Target, a tyrosine-type recombinase/integrase from Mycobacteriales (possibly a single domain): MPEHMRSAILLGAFTGLRLAEACGLDRHRDVDYIDGIVHPRRQWPAKPLKSPGSEVPIPIPRVMATMLLESVKRWPGQHVLADDFGNPVTPWQIQRALSDIRPKIAGLPEEFGFQDLRHYYASVLIAHGANIKVVQARMRHANAKTTLDTYGHLWPDTDESTPPGFSRPFADRVVTEQSKAIPRRTERGD

Starting design, a 66-residue minibinder: MKVDIAPKPDEYEEGSFGVSEPFIDRNGDPVKFAPLFKDGKVVAVEVPASMSDEEAEKIALEILNQ

This is the structural model for those sequences.
């Protein structure tokens, strides 16, 4: 992957930004390098994000803030992702670069792309105990259905694509009590 | 005139068009990108920043239909 595009990996994997949002990120206005915060405000080329919930600040690791700062010191321009001449890096340039490295990395799917970095971010959140509402907020989904449809299978007790505490545990208890063997019935009398 | 043609990224609506904020090219001239997202493709033209959005879209559409 071209060196000036490598920050796109960090932005996808550690912020969950959409590809157009990553390309639209202003290096000075949208990143707080001291406190490690990314502020999504626009979709490349210059379209404002569709909803206010999409502009929620995103914390990033300190090491990532340092790497982003080193990147913007090295390459000129207005955006975090910029080439040797300061030109914006476009979403399809990132997609081409990812397609070029895909066959060179074992285990990547044939259709690996930037959205898989965003999926990785969601999976890490879930692995660290995030519930559906936290994931929805971090992914900036307008609708919880989108979060459930995409990631519901990653929650341990949602193999059936339902959140914990949904009516299924209740339904399972009803069935279990009808067919329940005697051993579970307590001797002291409930 | 610089032109780039690629598969349309999924997050862009079919038939949409946009213009970037202006920037300075290698020759010191103010320019902007004007991507048209249509027919499963993006056709992005680099045009003078002073060009109207309507004229830039017309150019991108003409290139798409070649």
């Amino acid at each position: 992957m071209p060196e000036h595009m490598r920050s796109a990996i960090l932005l996808g994997a550690f912020t969950g930004l959409r590809l157009a949002e990553a390309c639209g990120l202003d290096r000075h206005r949208d990143v707080d390098y001291i406190d490690g915060i990314v502020h999504p405000r626009r979709q490349w080329p210059a379209k404002p994000l569709k909803s206010p919930g999409s502009e929620v600040p995103i914390p990033i690791p300190r090491v990532m803030a340092t790497m982003l700062l080193e990147s913007v010191k090295r390459w000129p321009g207005q955006h975090v992702l910029a080439d040797d001449f300061g030109n914006p890096v476009t979403p399809w340039q990132i997609q081409r670069a990812l397609s070029d490295i895909r066959p060179k990395i074992a285990g990547l799917p044939e259709e690996f792309g930037f959205q898989d970095l965003r999926h990785y971010y969601a999976s890490v959140l879930i692995a660290h105990g995030a519930n559906i509402k936290v994931v929805q907020a971090r992914m900036r989904h307008a609708n919880a259905k989108t979060t459930l449809d995409t990631y519901g299978h990653l929650w341990p007790d949602t193999d059936e694509s339902t959140p914990p505490g949904f009516s299924r545990p209740f339904a399972d208890r009803v069935v279990t009590e009808q067919s329940k063997a005697i051993p579970r019935r307590t001797e002291r009398g409930d | 005139m610089k032109v780039d043609i690629a598969p349309k990224p999924d997050e862009y609506e079919e038939g949409s068009f946009g213009v970037s904020e202006p920037f300075i090219d290698r020759n010191g001239d103010p320019v902007k990108f004007a991507p048209l997202f249509k027919d499963g493709k993006v056709v992005a033209v680099e045009v003078p920043a002073s060009m109207s959005d309507e004229e830039a879209e017309k150019i991108a559409l003409e290139i798409l239909n070649q």

The target site comprised helical residues, including L19, A20, P91, W92 and R96, and loop residues, including Q43, W44, P45, K50, F85, N87 and P88. All structures and outcomes described here are model predictions, not experimental results.

In the starting design, binder A6, P9, F37, V42 and A44 surrounded target W92, while binder F33 and P35 lay against target W44. Binder D4 hydrogen-bonded to target W92 and formed a salt bridge with R96. A binder loop carrying E11 and Y12 reached the backbone of target A20 and W44, and binder F23 and R26 covered the target's F85–P88 loop.

All changes were in the binder. Each mutant was built on and compared with the parent, the best design at that point.

## Mutant 1: S20H and F33L

In the S20H/F33L mutant, predicted recognition of the target was much poorer. Binder loop residue S20 had only grazed target W44 and P45, while binder F33, on strand 4, had rested on target W44 and P88. The mutant could not be placed reliably on the target, so neither new side chain could be assessed.

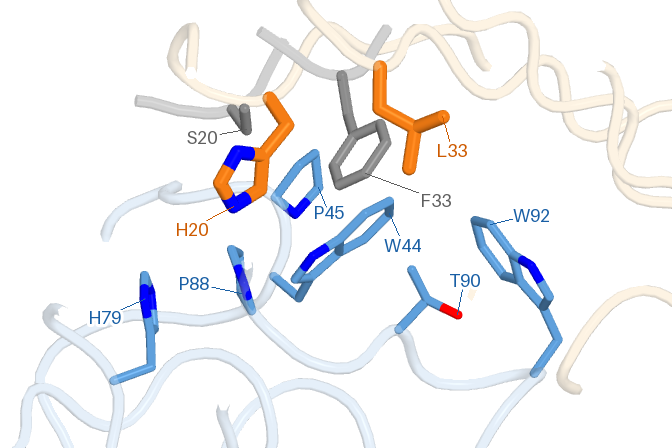
S20H and F33L near target W44, P45 and P88, with old side chains in gray, new ones in orange and target residues in blue. The close-ups each come from a single predicted structure, whose polar contacts are dashed; the text goes by what most predictions agree on, which may be fewer bonds.

## Mutant 2: F33L

Calculations indicated that F33L alone favored complex formation. The leucine kept the contact with target W44 but gave up P88, and binder P35 gained contact with target W92. A smaller hydrophobic side chain may have let this strand settle better against the tryptophans. The result also implicated S20H in the preceding loss, at least in combination with leucine. F33L was carried forward.

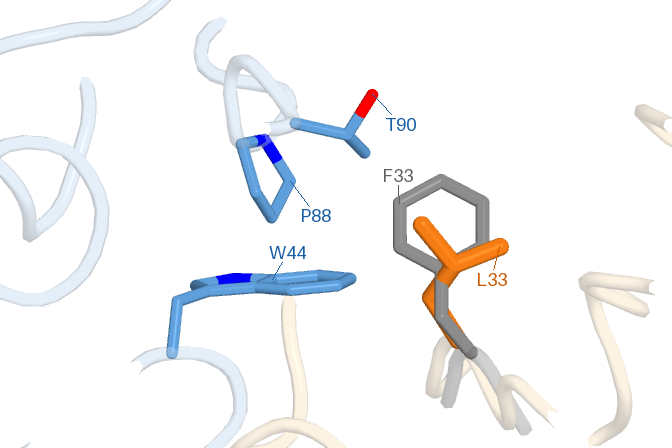
F33L beside target W44, P88 and T90.

## Mutant 3: A6I and E21Q

A6I with E21Q was evaluated for binding, and the predicted effect was strongly unfavorable. Binder A6, on strand 1, had touched target W92, and binder loop residue E21 had hydrogen-bonded to target Q78. No dependable model of the complex emerged. Isoleucine might have crowded the tryptophan, or the glutamate's charge might have mattered, but the two could not be separated.

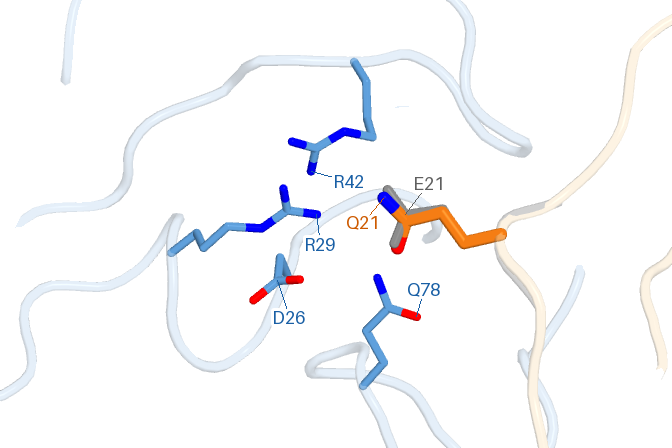
E21Q near target R29, R42 and Q78, with the mutant laid onto the parent's pose.

## Mutant 4: F23L and A44V

With F23L and A44V, modelled recognition fell sharply. Binder F23, on strand 3, had covered target N87 and P88, and binder A44, on strand 5, had sat against target W92. The mutant removed a flat ring from one patch and added a branched side chain to the other. Its position on the target was too uncertain to show which mattered.

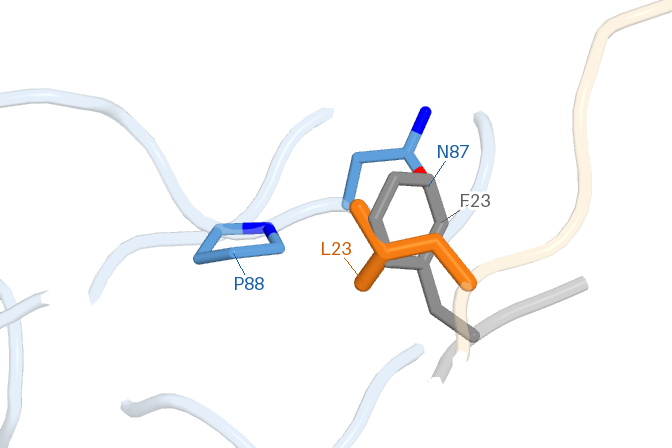
F23L beside target N87 and P88.

## Mutant 5: A6G

A6G was calculated to strongly disfavor complex formation. Without the methyl group that had met target W92, binder position 6 made no lasting contact. Backbone hydrogen bonds from binder I5 to target R96 and from binder E11 to target Q43 also disappeared. Glycine probably both removed a packing surface and loosened strand 1.

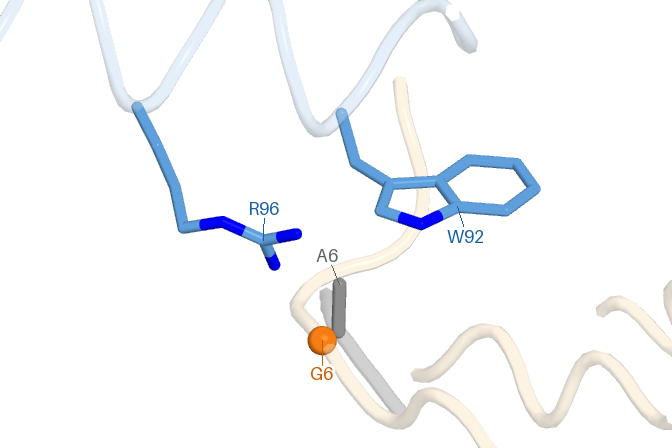
A6G beside target W92 and R96.

## Mutant 6: A6G and L33F

For A6G combined with the reversion L33F, the binding prediction was strongly unfavorable. The parent's A6 and L33 had contacted target W92 and W44, respectively, whereas the mutant found no convincing binding arrangement. This agreed with the single changes, in which alanine had outperformed glycine and leucine had outperformed phenylalanine.

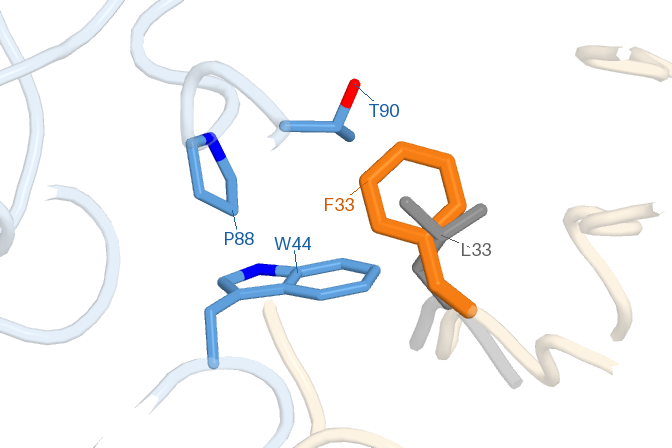
L33F beside target W44, P88 and T90.

## Mutant 7: V3I and D10E

In the V3I/D10E mutant, predicted recognition was far weaker. Neither binder V3, on strand 1, nor binder D10, in the following loop, had touched the target consistently, yet the complex could no longer be modelled with confidence. The contacts did not explain why two conservative changes cost so much.

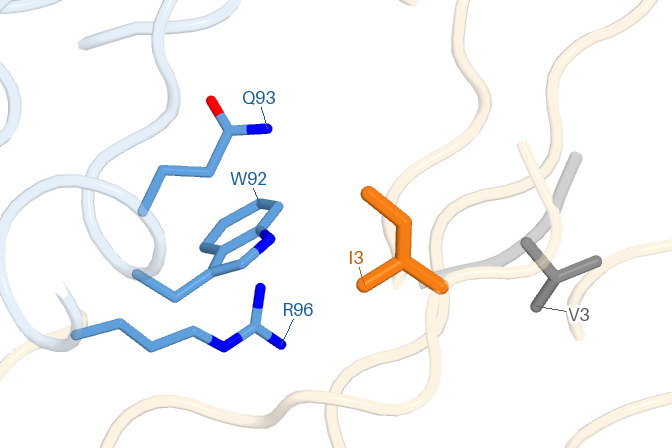
V3I near target W92, Q93 and R96, with the mutant laid onto the parent's pose.

## Mutant 8: G18A and A44D

Calculations indicated that G18A with A44D favored complex formation. In a binder loop, A18 packed against target P45, which glycine had scarcely reached. Binder D44 kept alanine's contact with target W92 and added a hydrogen bond, presumably from its carboxylate to the indole NH.

Binder D4 exchanged its own hydrogen bond to target W92 for packing, binder Y12 gained contact with the same ring, and binder S20 settled on target W44. Binder I5 lost its backbone bond to target R96, and binder P35 left target W44. Either change could have supplied the benefit, and both joined F33L in the parent.

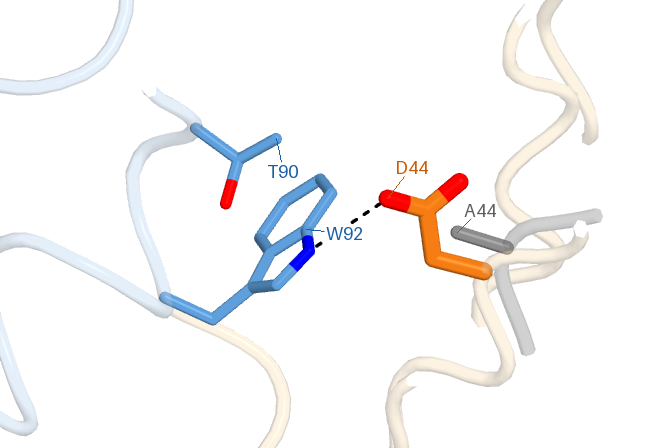
A44D beside target T90 and W92.

## Mutant 9: Y12F and F23I

The predicted effect of Y12F with F23I on binding was strongly unfavorable. Binder F12 still touched target A20, P91 and W92, but lacked tyrosine's packing on target Q43 and W44 and its hydrogen bond to the W44 backbone. Binder I23 reached target N87 but not P88.

Binder E11 and I24 gained hydrogen bonds to target L19 and N87, respectively, although E11 lost its bond to target Q43. The missing hydroxyl and the missing ring were both plausible causes.

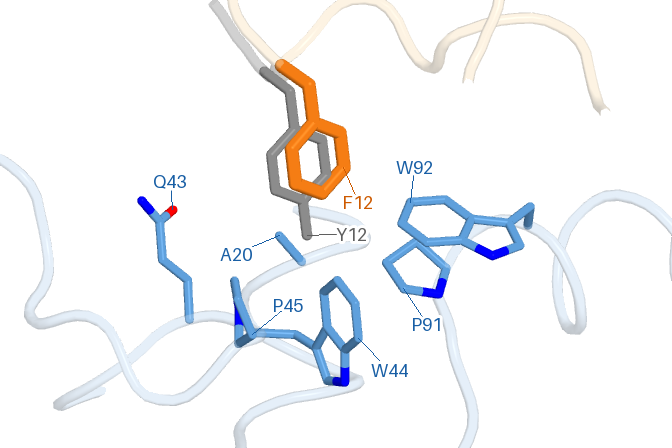
Y12F among target A20, Q43, W44, P91 and W92.

## Mutant 10: E13R

In the E13R mutant, computed recognition was poorer. Binder loop residue E13 had formed a salt bridge with target K50, while arginine found no stable partner. Neighboring binder E11 and Y12 also lost their contacts with target Q43. A positive charge facing lysine probably displaced this part of the loop.

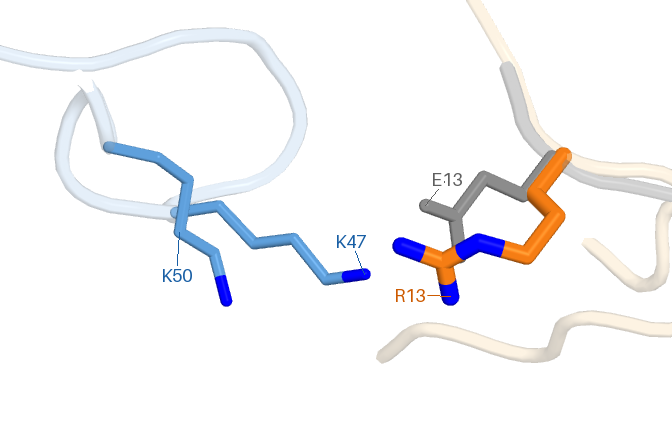
E13R near target K47 and K50.

## Mutant 11: D44E

D44E was calculated to be roughly neutral toward complex formation. Like aspartate, glutamate at binder position 44 both touched and hydrogen-bonded to target W92. The position apparently tolerated an extra methylene with the carboxylate preserved. The parent kept D44.

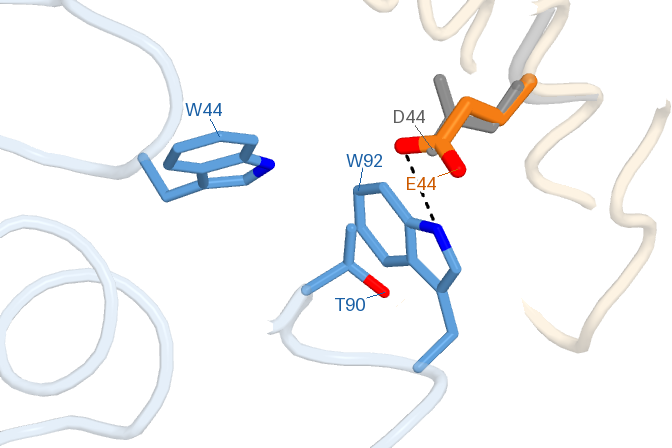
D44E beside target W44, T90 and W92.

## Mutant 12: V42F

V42F was evaluated for binding, and the prediction was strongly unfavorable. Binder V42, on strand 5, had been part of the hydrophobic surface around target W92. With phenylalanine there, no reliable complex was obtained. The larger ring may have occupied space that the tryptophan needed.

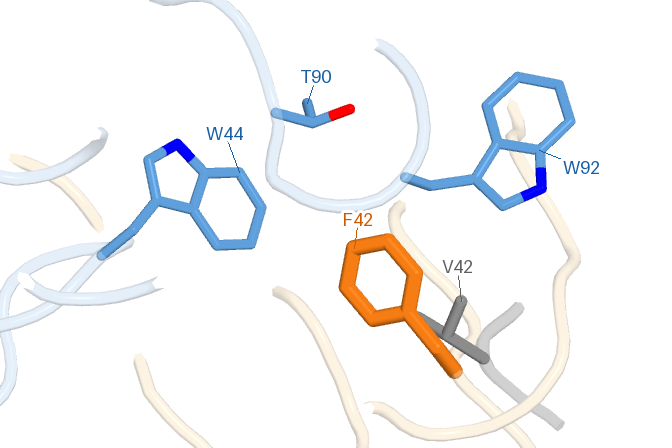
V42F beside target W44, T90 and W92.

## Mutant 13: R26Y and V42Y

With R26Y and V42Y, expected recognition was much poorer. Binder loop residue R26 had lain on target F85, and binder V42 on target W92, but the mutant's placement was uncertain. Given the V42F result, another aromatic ring at position 42 could have accounted for the loss, leaving the effect of R26Y unknown.

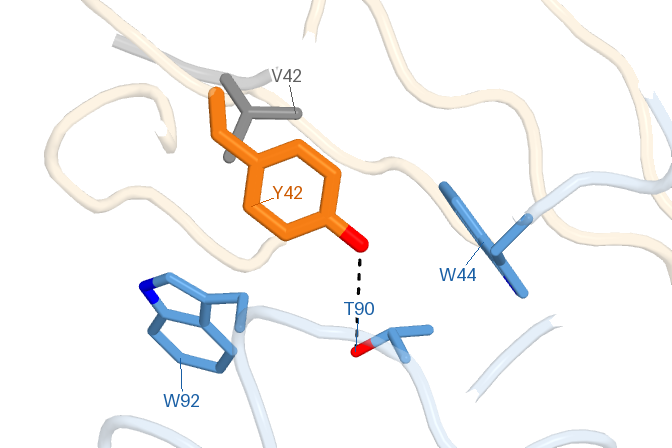
V42Y beside target W44, T90 and W92.

## Mutant 14: F23T

Calculations indicated that F23T disfavored complex formation. Binder T23 touched and hydrogen-bonded to target N87 but did not reach P88. Binder E11 and Y12 lost contact with target Q43, and binder P35 shifted from target P45 to W44. The new hydrogen bond apparently could not replace a broad ring lying across asparagine and proline.

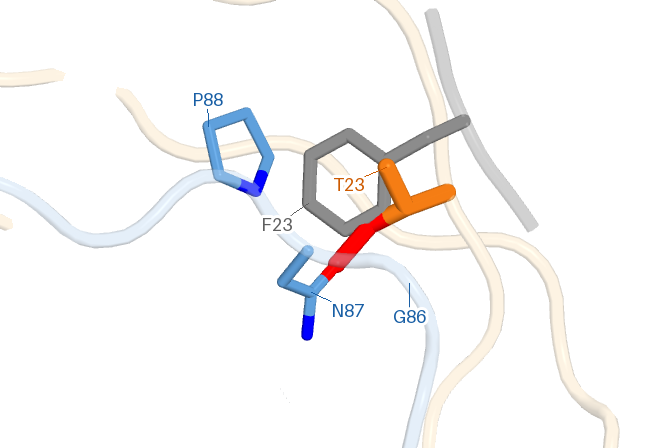
F23T beside target G86, N87 and P88.

## Mutant 15: F23L and D44E

For F23L with D44E, the predicted effect on binding was strongly unfavorable. Binder L23 still touched target N87 and P88, and binder E44 retained both packing and hydrogen bonding with target W92. Binder Y12 lost contact with target Q43, while binder E11 gained a bond to the target L19 backbone.

These small shifts did not explain the size of the loss. Because D44E alone had been neutral, F23L was the likelier cause, suggesting that the ring's flat shape mattered beyond simply reaching target P88.

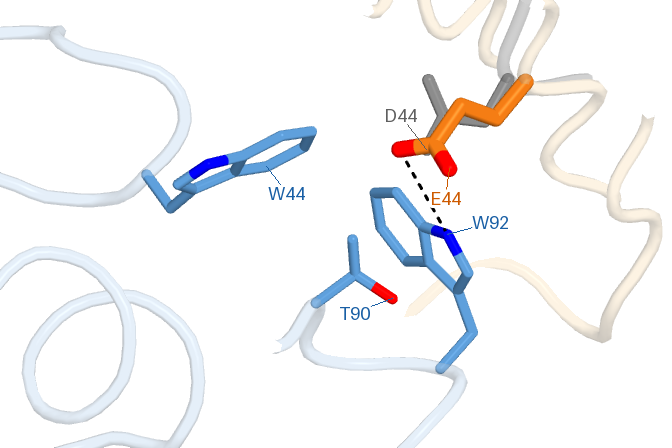
D44E beside target W44, T90 and W92.

## Mutant 16: S20T and L33A

In the S20T/L33A mutant, predicted recognition dropped steeply. Binder T20 kept serine's contact with target W44 and added P45, but binder A33 hardly reached W44, and binder E11 lost its backbone bond to target Q43. Alanine may have been too short to replace leucine, though threonine could also have contributed.

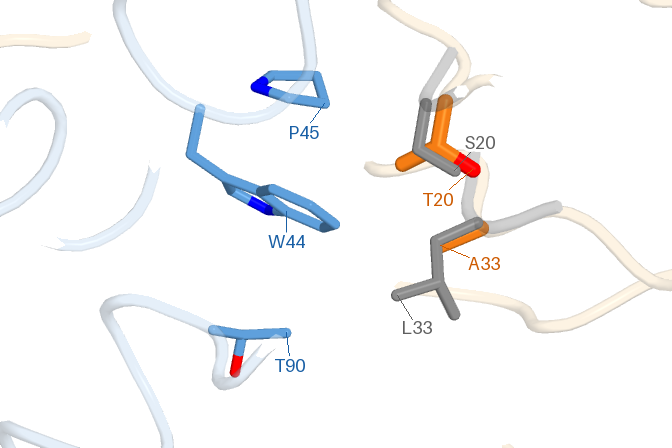
S20T and L33A beside target W44, P45 and T90.

## Final design

The best design was mutant 8, carrying G18A, F33L and A44D: MKVDIAPKPDEYEEGSFAVSEPFIDRNGDPVKLAPLFKDGKVVDVEVPASMSDEEAEKIALEILNQ

It was predicted to bind far better than the starting design, with a confidently modelled interface.

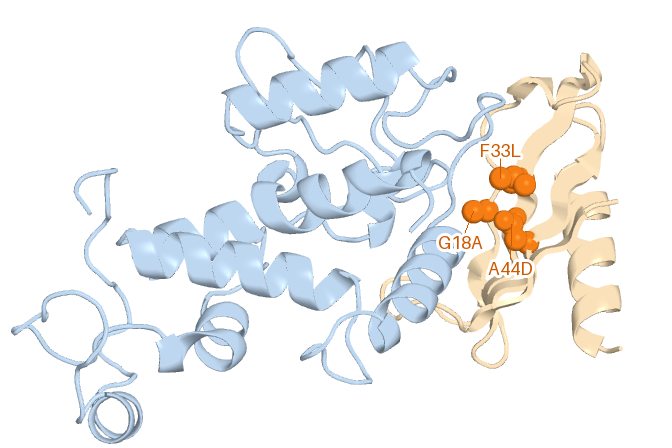
The final complex, with the target in pale blue, the binder in pale orange and side chains that differ from the start as orange spheres.

The predictions favored a close fit around the target's two tryptophans. Target W92 was enclosed by binder D4, A6, P9, Y12, P35, F37, V42 and D44. Alanine at binder position 6 and compact valine at 42 suited this surface, and either acidic residue at 44 supplied a hydrogen bond. Against target W44, leucine was preferred at binder position 33, accompanied by serine at 20, with alanine at 18 on target P45.

Around this core, the favored design kept phenylalanine at binder position 23 over target N87 and P88, and binder Y12 bonded to the target W44 backbone, although the tyrosine was never changed alone. Acidic binder residues 4 and 13 paired with target R96 and K50. Binder E11 held target A20 and Q43, and contact with Q43 was eroded in several poorer mutants.

The predictions argued most directly against glycine at binder position 6, arginine at 13, threonine at 23 and phenylalanine at 42. With less certainty, since the evidence came from paired changes, they also disfavored histidine at 20, aliphatic replacements at 23, alanine at 33 and tyrosine at 42.